Scientist: Which surface of the target, a transposase, does this nanobody cover?

The target sequence, possibly a single domain: MLFKYQAPAGYKATSIEIGGQTFEVSNGLITTDIDIIHMLKPLGFERFIEQSETKKPTTKAIAE

The starting nanobody: QVQLVETGGGLVQPGGSLRLSCTASGFTVSNSNMNWVRQAPGKGLEWLSGILAYRGIKYYADSVKGRFTISRDNAKNTLYLQMNSLQPDDTAVYFCAKDGGDTPGQVHFLENIAYWGQGTQVTVSS

Predicted starting complex, target first:
């Protein structure tokens, strides 16, 4: 399972080192198998959820 | 009074290495967001690397990642940039820079830089 984190707009860094671990920023995203949102959120990153992932079930009538 | 003094620039052959130093006075380097920025001849400023007060997090631009390493020595109140695998495109004046804000966890690259050193010339040429 992979976590994705979206960088702020205009982010110029492509490599970030936290506690001796290096994270690559590719196309504005960090992808990793560990949950590090608490270390990334103060840096302006947000969780990234892809559109094609599981949708929350909702009761919804389709208008005609 | 904030002062930043860069040293360690010079002439080096392609593939070579240099270490730049930035000695700070008037503030504590480890409590500040510190940056290295360069300006190539006839070009604008290019942000290269930063180190945050927050957890000592280090940041690198794509042009220098894997080749340059930012670090600091708290006992000497000094910021460093280790530059390896230097190429002619790295020829520039290199500046040490301090953010002016009190937001130790935020990265603003060039936008929040309040204090600059005089710069040190690095020339990569055969």
């Amino acid at each position: 399972m992979l976590f994705k984190y979206q960088a702020p707009a205009g982010y110029k860094a492509t490599s970030i080192e936290i506690g001796g671990q290096t994270f690559e920023v590719s196309n504005g995203l960090i992808t990793t198998d560990i949950d590090i949102i608490h270390m990334l959120k103060p840096l302006g990153f947000e969780r990234f959820i892809e559109q094609s992932e599981t949708k929350k079930p909702t009761t919804k009538a389709i208008a005609e | 009074q904030v002062q930043l003094v860069e040293t360690g620039g010079g002439l080096v052959q392609p593939g070579g290495s240099l270490r730049l130093s930035c000695t700070a006075s008037g503030f504590t380097v480890s409590n500040s967001n510190m940056n290295w920025v360069r300006q190539a001849p006839g070009k604008g400023l290019e942000w290269l690397s930063g180190i945050l007060a927050y957890r000592g997090i280090k940041y690198y631009a794509d042009s220098v990642k894997g080749r340059f390493t930012i670090s600091r020595d708290n006992a000497k109140n000094t910021l460093y940039l280790q530059m390896n695998s230097l190429q002619p495109d790295d020829t520039a004046v290199y500046f040490c820079a301090k953010d002016g804000g009190d937001t130790p966890g935020q990265v603003h690259f060039l936008e929040n830089i309040a204090y600059w050193g005089q710069g040190t010339q690095v020339t990569v040429s055969s």

Colleague: It covers a strand, the loop leading into it, and a hydrophobic patch on a neighbouring helix. All structures and binding effects here are computed, not measured. Numbering runs sequentially along each chain, without an antibody scheme. Each variant is built on, and compared with, the best design so far, the incumbent.

Scientist: In the binder, CDR2's Lys58 pairs backbones with target Glu17, and CDR3's Phe109 rests on target Tyr11, Lys12 and Ala13. Could K58N with F109R give a tighter hold?

Colleague: No, the predicted hold is looser. No reliable pose emerges. Trading an aromatic ring for a charge may cost packing, but either mutation could be responsible.

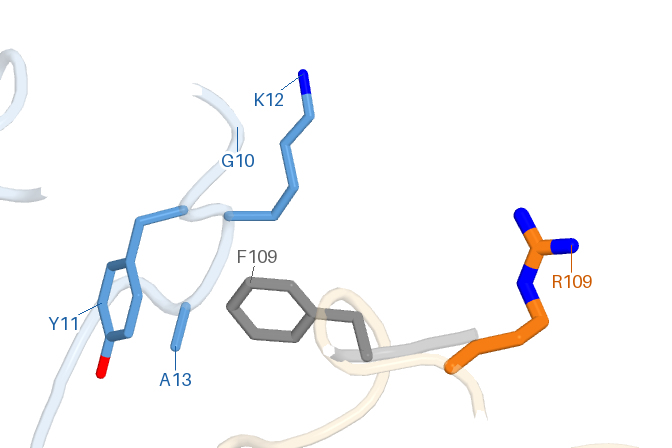
F109R beside target Tyr11, Lys12 and Ala13, with the old side chain gray, the new one orange and target residues blue. Here and below, any dashes link polar atoms that lie close in one sampled model; the text counts only contacts that most of the models share.

Scientist: CDR3's Gln106 only grazes target Pro42. Is it true that Q106W, together with F109W against the target loop, would leave binding unaffected?

Colleague: No, binding is expected to drop. The pose is uncertain, so it is only a guess that two bulky indoles are hard to accommodate.

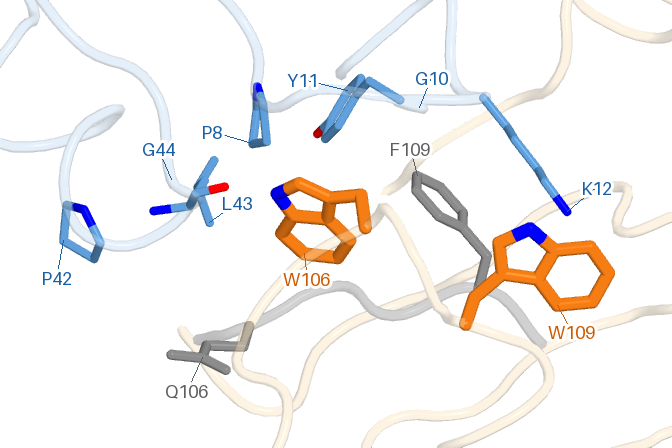
Q106W and F109W laid onto the earlier pose, near target Tyr11, Lys12 and Pro42.

Scientist: CDR2's Tyr54 lies against Pro42 and Leu43 on the target helix. Does Y54M help or hurt?

Colleague: Neither, by prediction, so tyrosine stays. The new contacts are unresolved, though methionine's long nonpolar chain could plausibly stand in for the ring.

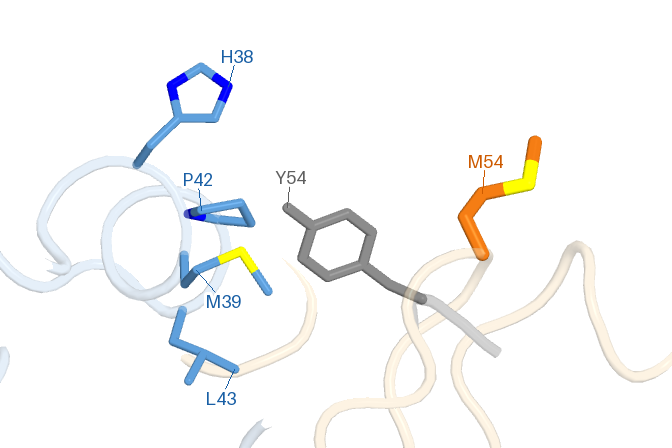
Y54M beside target Met39, Pro42 and Leu43.

Scientist: Could Y54K, at that same helix contact, tighten the hold?

Colleague: No, the modelled hold loosens. There is no dependable pose, but a charged tip probably suits this hydrophobic patch poorly.

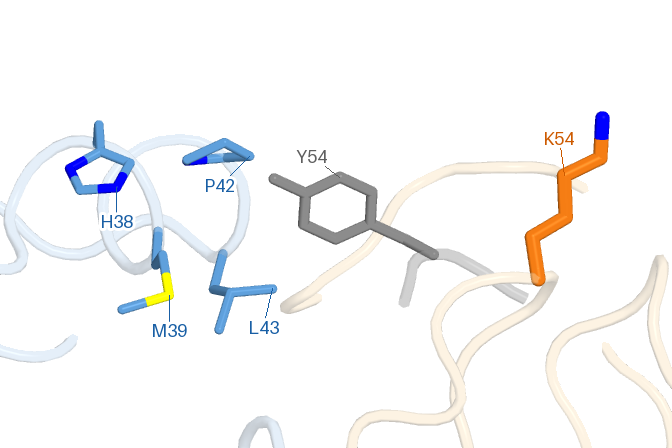
Y54K laid onto the earlier pose, near target Met39, Pro42 and Leu43.

Scientist: CDR2's Ile57 nestles against target Ile18 and Leu43. Would I57L leave binding unaffected?

Colleague: No, predicted binding drops. Leucine is similarly hydrophobic but branches farther from the backbone, so shape may matter, although the pose is too uncertain to show how.

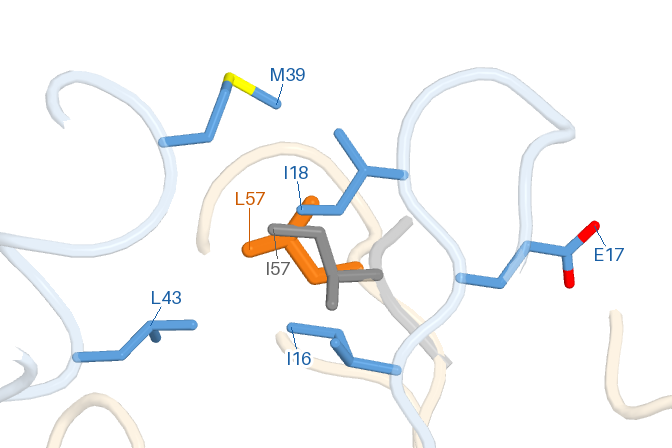
I57L near target Ile16, Ile18 and Leu43.

Scientist: CDR3's Gly105 hardly reaches target Pro42 and Leu43. Does G105I help or hurt?

Colleague: It helps predicted binding and becomes the incumbent. Ile105 sits against target Leu43 and Gly44. Binder Val107 gains packing with target Pro8 and Gly10 and a backbone hydrogen bond to Lys12, while binder Tyr59 and Phe109 leave target Tyr11. The added side chain probably fills a gap and settles CDR3.

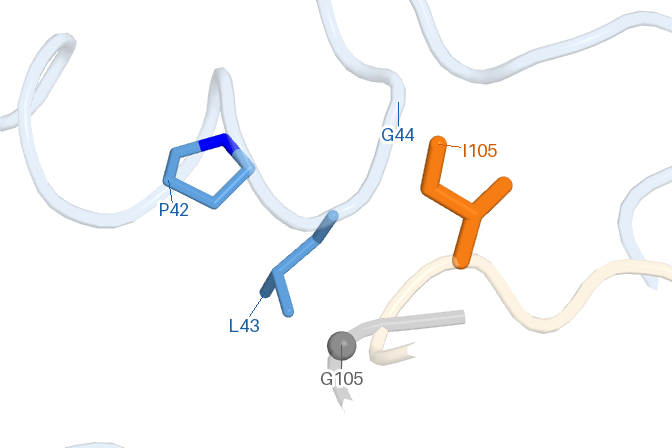
G105I near target Pro42, Leu43 and Gly44, with the old binder laid onto the new pose.

Scientist: Back at binder Tyr54, over target Pro42 and Leu43, could Y54T give a tighter hold?

Colleague: No, a far looser one is predicted, with no trustworthy pose. Threonine is short and partly polar, so it may fail to cover the patch.

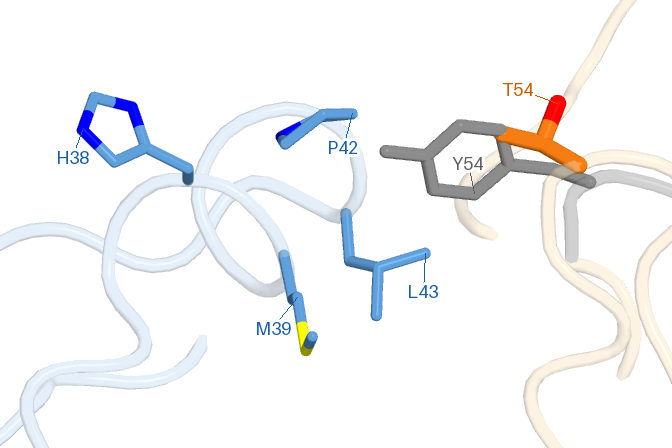
Y54T beside target Met39, Pro42 and Leu43.

Scientist: Binder Lys58 both leans on target Glu17 and bonds to its backbone. Is it true that K58R would leave binding unaffected?

Colleague: No, computed binding falls. Arg58 keeps those contacts and adds a salt bridge to Glu17, and binder Phe109 regains target Tyr11. However, binder Arg55 loses target Met39, and binder Val107 loses target Gly10 and its bond to Lys12. Those losses may outweigh the new charge pair.

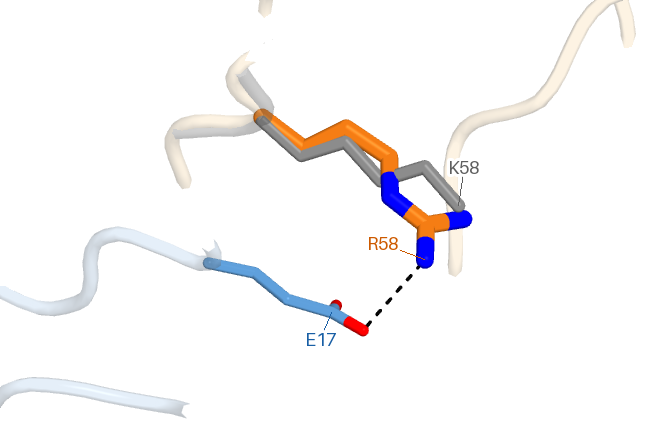
K58R beside target Glu17.

Scientist: Binder Gln106 now skims target Tyr11, while binder Val107 covers target Pro8, Gly10 and Tyr11 and bonds to Lys12. Does Q106P with V107T help or hurt?

Colleague: The pair is predicted to hurt. Pro106 still skims Tyr11, but Thr107 keeps only Pro8, and binder Ile105 shifts from target Gly44 to Pro42. Proline's constrained backbone, threonine's polar hydroxyl, or both may unsettle the loop.

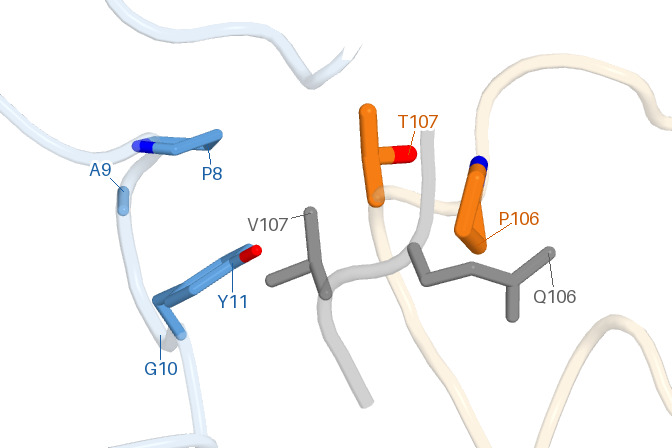
Q106P and V107T near target Pro8, Gly10 and Tyr11.

Scientist: Binder Phe109 currently rests on target Lys12 and Ala13. Could F109W alone tighten the hold?

Colleague: No, a looser hold is expected. Trp109 meets target Tyr11 and Lys12, binder Ile105 again trades target Gly44 for Pro42, and binder Val107 loses target Pro8 and Gly10. The larger ring seems to displace its neighbours.

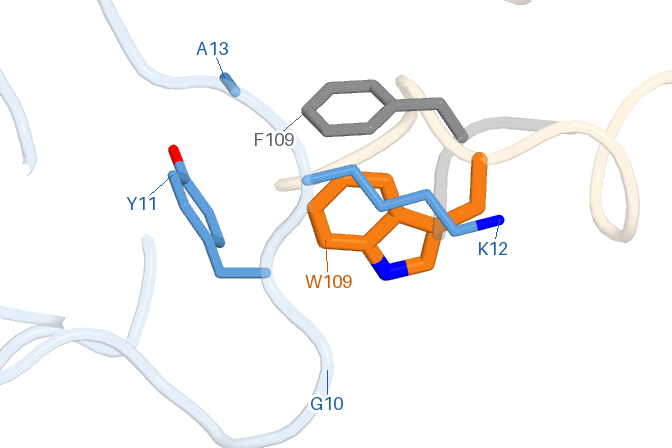
F109W beside target Tyr11, Lys12 and Ala13.

Scientist: CDR3's His108 lies against target Gly10. Would H108N leave binding unaffected?

Colleague: No, predicted binding rises, making this the incumbent. Asn108 lies against target Lys12 instead. A smaller polar group may fit this loop more comfortably, though the contact swap explains little by itself.

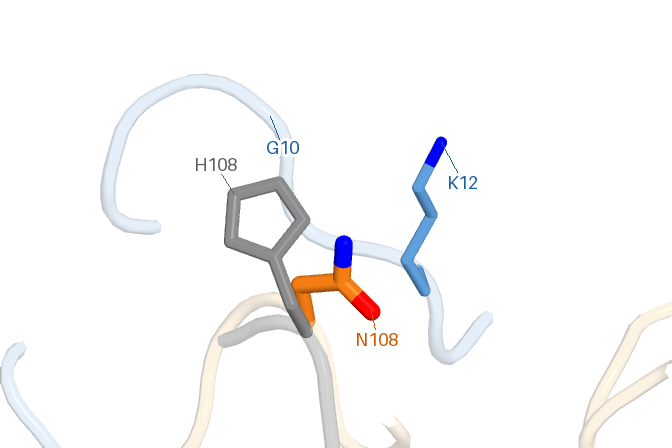
H108N near target Gly10 and Lys12.

Scientist: Binder Tyr54 covers target Pro42 and Leu43, which CDR3's Pro104 only brushes. Does Y54W with P104M help or hurt?

Colleague: It helps greatly in the prediction, and both mutations carry forward. Trp54 spans target Met39, Pro42 and Leu43, while Met104 presses on Pro42. Fuller burial of the hydrophobic patch is the likely reason, but the credit cannot be divided between them.

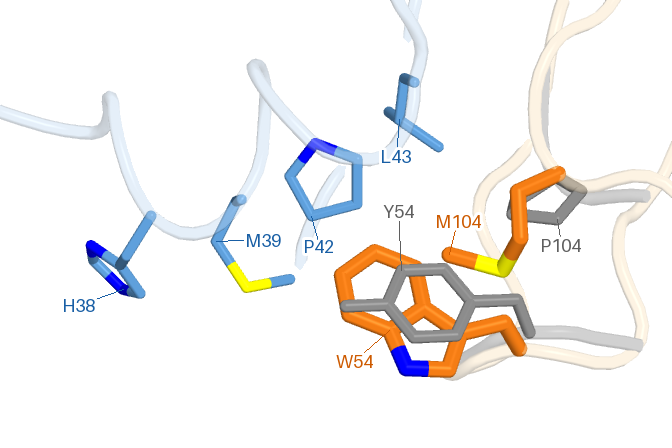
Y54W and P104M near target Met39, Pro42 and Leu43.

Scientist: Binder Ile105 contacts target Leu43 and Gly44. Could I105Y give a tighter hold?

Colleague: No, the modelled hold stays similar, and isoleucine remains. Tyr105 keeps Gly44 and exchanges Leu43 for target Pro8, while binder Phe109 picks up target Tyr11. Apparently either sizeable side chain supplies packing that glycine cannot.

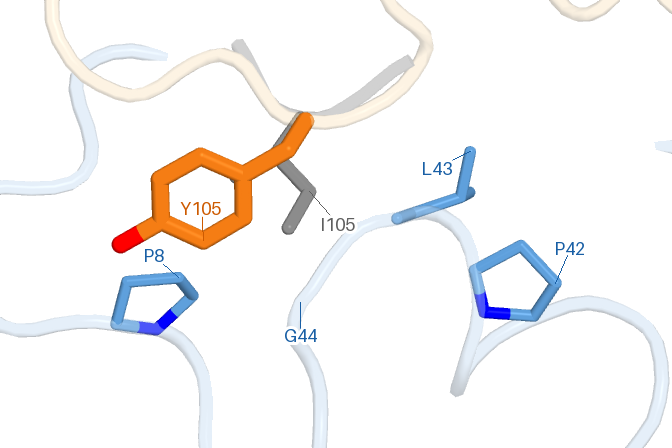
I105Y near target Pro8, Leu43 and Gly44.

Scientist: Binder Val107 fits against target Pro8, Gly10 and Tyr11, with its backbone bonded to Lys12. Is it true that V107L would leave binding unaffected?

Colleague: No, binding is predicted to drop sharply. Leu107 retains the bond and Pro8 but loses Gly10 and Tyr11. The site appears to favor valine's compact nonpolar shape; the threonine variant loses those two contacts as well.

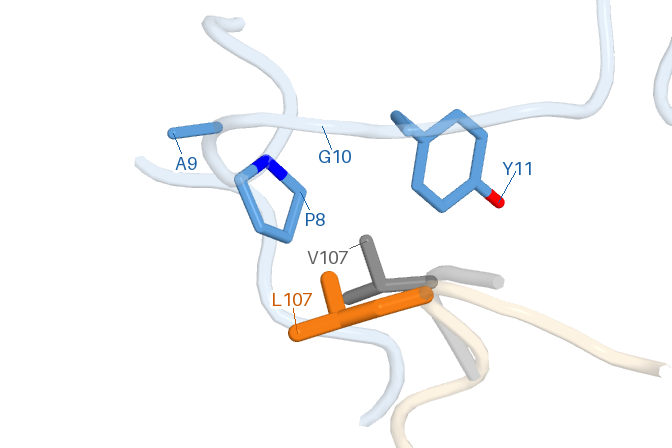
V107L beside target Pro8, Gly10 and Tyr11.

Scientist: In the incumbent, Asn108 now makes only glancing contact with target Lys12. Does N108A help or hurt?

Colleague: Neither, as computed, so asparagine stays. Ala108 touches Lys12 just as lightly. This suggests the amide is dispensable, and that H108N may owe its benefit to removing histidine's bulk.

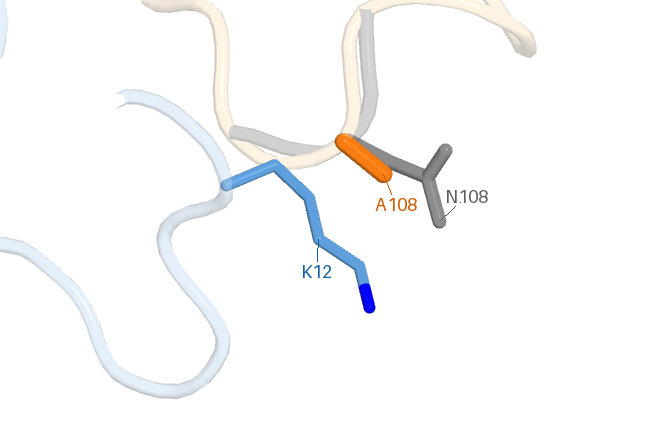
N108A beside target Lys12.

Scientist: CDR2's Gly56 scarcely meets target Glu17, much as binder Asn108 scarcely meets target Lys12. Could G56H with N108Q tighten the hold?

Colleague: No, the predicted hold is much looser. His56 remains marginal. Gln108 lies against target Tyr11 and Lys12 and hydrogen-bonds with Lys12 and Ala13, and binder Tyr59 regains Tyr11. Yet binder Met104, Ile105 and Val107 lose target Pro42, Gly44 and Pro8, respectively. Glutamine may pull CDR3 out of place, or losing glycine's flexibility may strain CDR2.

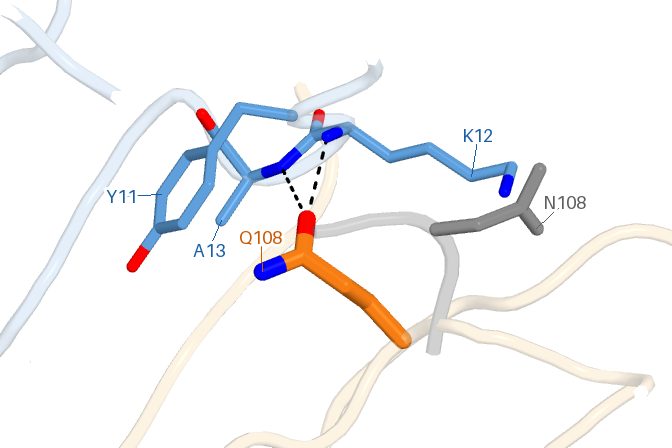
N108Q near target Tyr11, Lys12 and Ala13, with the old binder laid onto the new pose.

Scientist: Binder Met104 presses on target Pro42, and binder Asn108 grazes target Lys12. Would M104P with N108G leave binding unaffected?

Colleague: No, a large drop is expected. Pro104 has no lasting contact with the target, and Gly108 still only grazes Lys12. Lost methionine packing could explain it, but glycine may also make the loop too mobile, so neither effect is isolated.

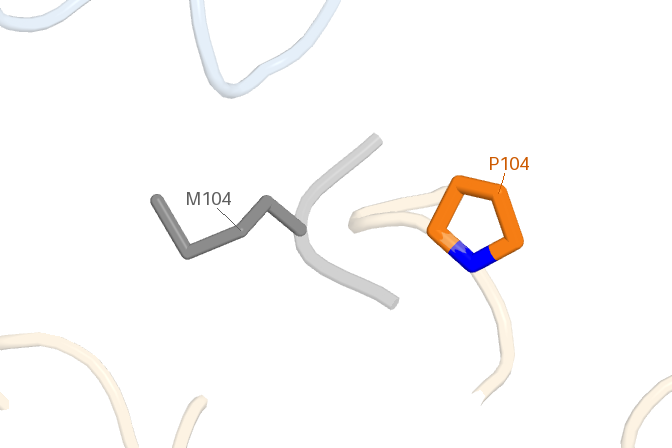
M104P with the old binder laid onto the new pose and no target residue close enough to draw.

Scientist: CDR2's Arg55 leans on target Met39. Does R55W help or hurt?

Colleague: Neither, in the prediction, so arginine stays. Trp55 covers target Met39 and Pro42, and binder Asn108 settles against target Lys12, but binder Trp54 loses all its helix packing. One tryptophan seems simply to take over from the other.

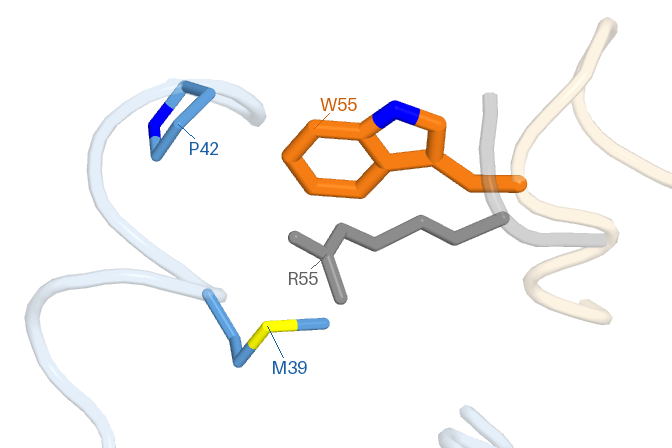
R55W beside target Met39 and Pro42.

Scientist: Which design is best overall?

Colleague: The one carrying G105I, H108N, Y54W and P104M. It is predicted to bind far better than the start, and its interface is modelled with confidence.

Its sequence: QVQLVETGGGLVQPGGSLRLSCTASGFTVSNSNMNWVRQAPGKGLEWLSGILAWRGIKYYADSVKGRFTISRDNAKNTLYLQMNSLQPDDTAVYFCAKDGGDTMIQVNFLENIAYWGQGTQVTVSS

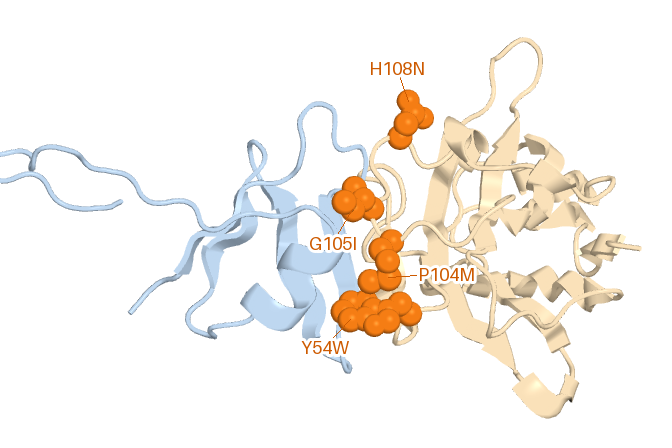
The final complex, with the target pale blue, the binder pale orange and the side chains that differ from the start as orange spheres.

Scientist: So what does this target want from a binder?

Colleague: The predictions favor backbone pairing along its strand, with fitted hydrophobic packing on the helix and loop. Binder Lys58 pairs with target Glu17, and framework Tyr60 with target Thr14 and Ser15. Binder Asp62 hydrogen-bonds to Thr14, and binder Lys65 forms a salt bridge with target Glu24, though no variant tests these framework residues.

Toward the helix, they favor large, mostly nonpolar binder side chains: tryptophan at 54 together with methionine at 104, and isoleucine or tyrosine at 105. Against the strand, they prefer isoleucine to leucine at 57 and lysine to arginine at 58. Along the loop, they favor valine at 107, phenylalanine at 109, and a modest asparagine or alanine at 108.

They disfavor a charged or short polar residue at 54, extra bulk at 107 or 109, and new salt bridges or hydrogen bonds that come at the expense of CDR3's packing.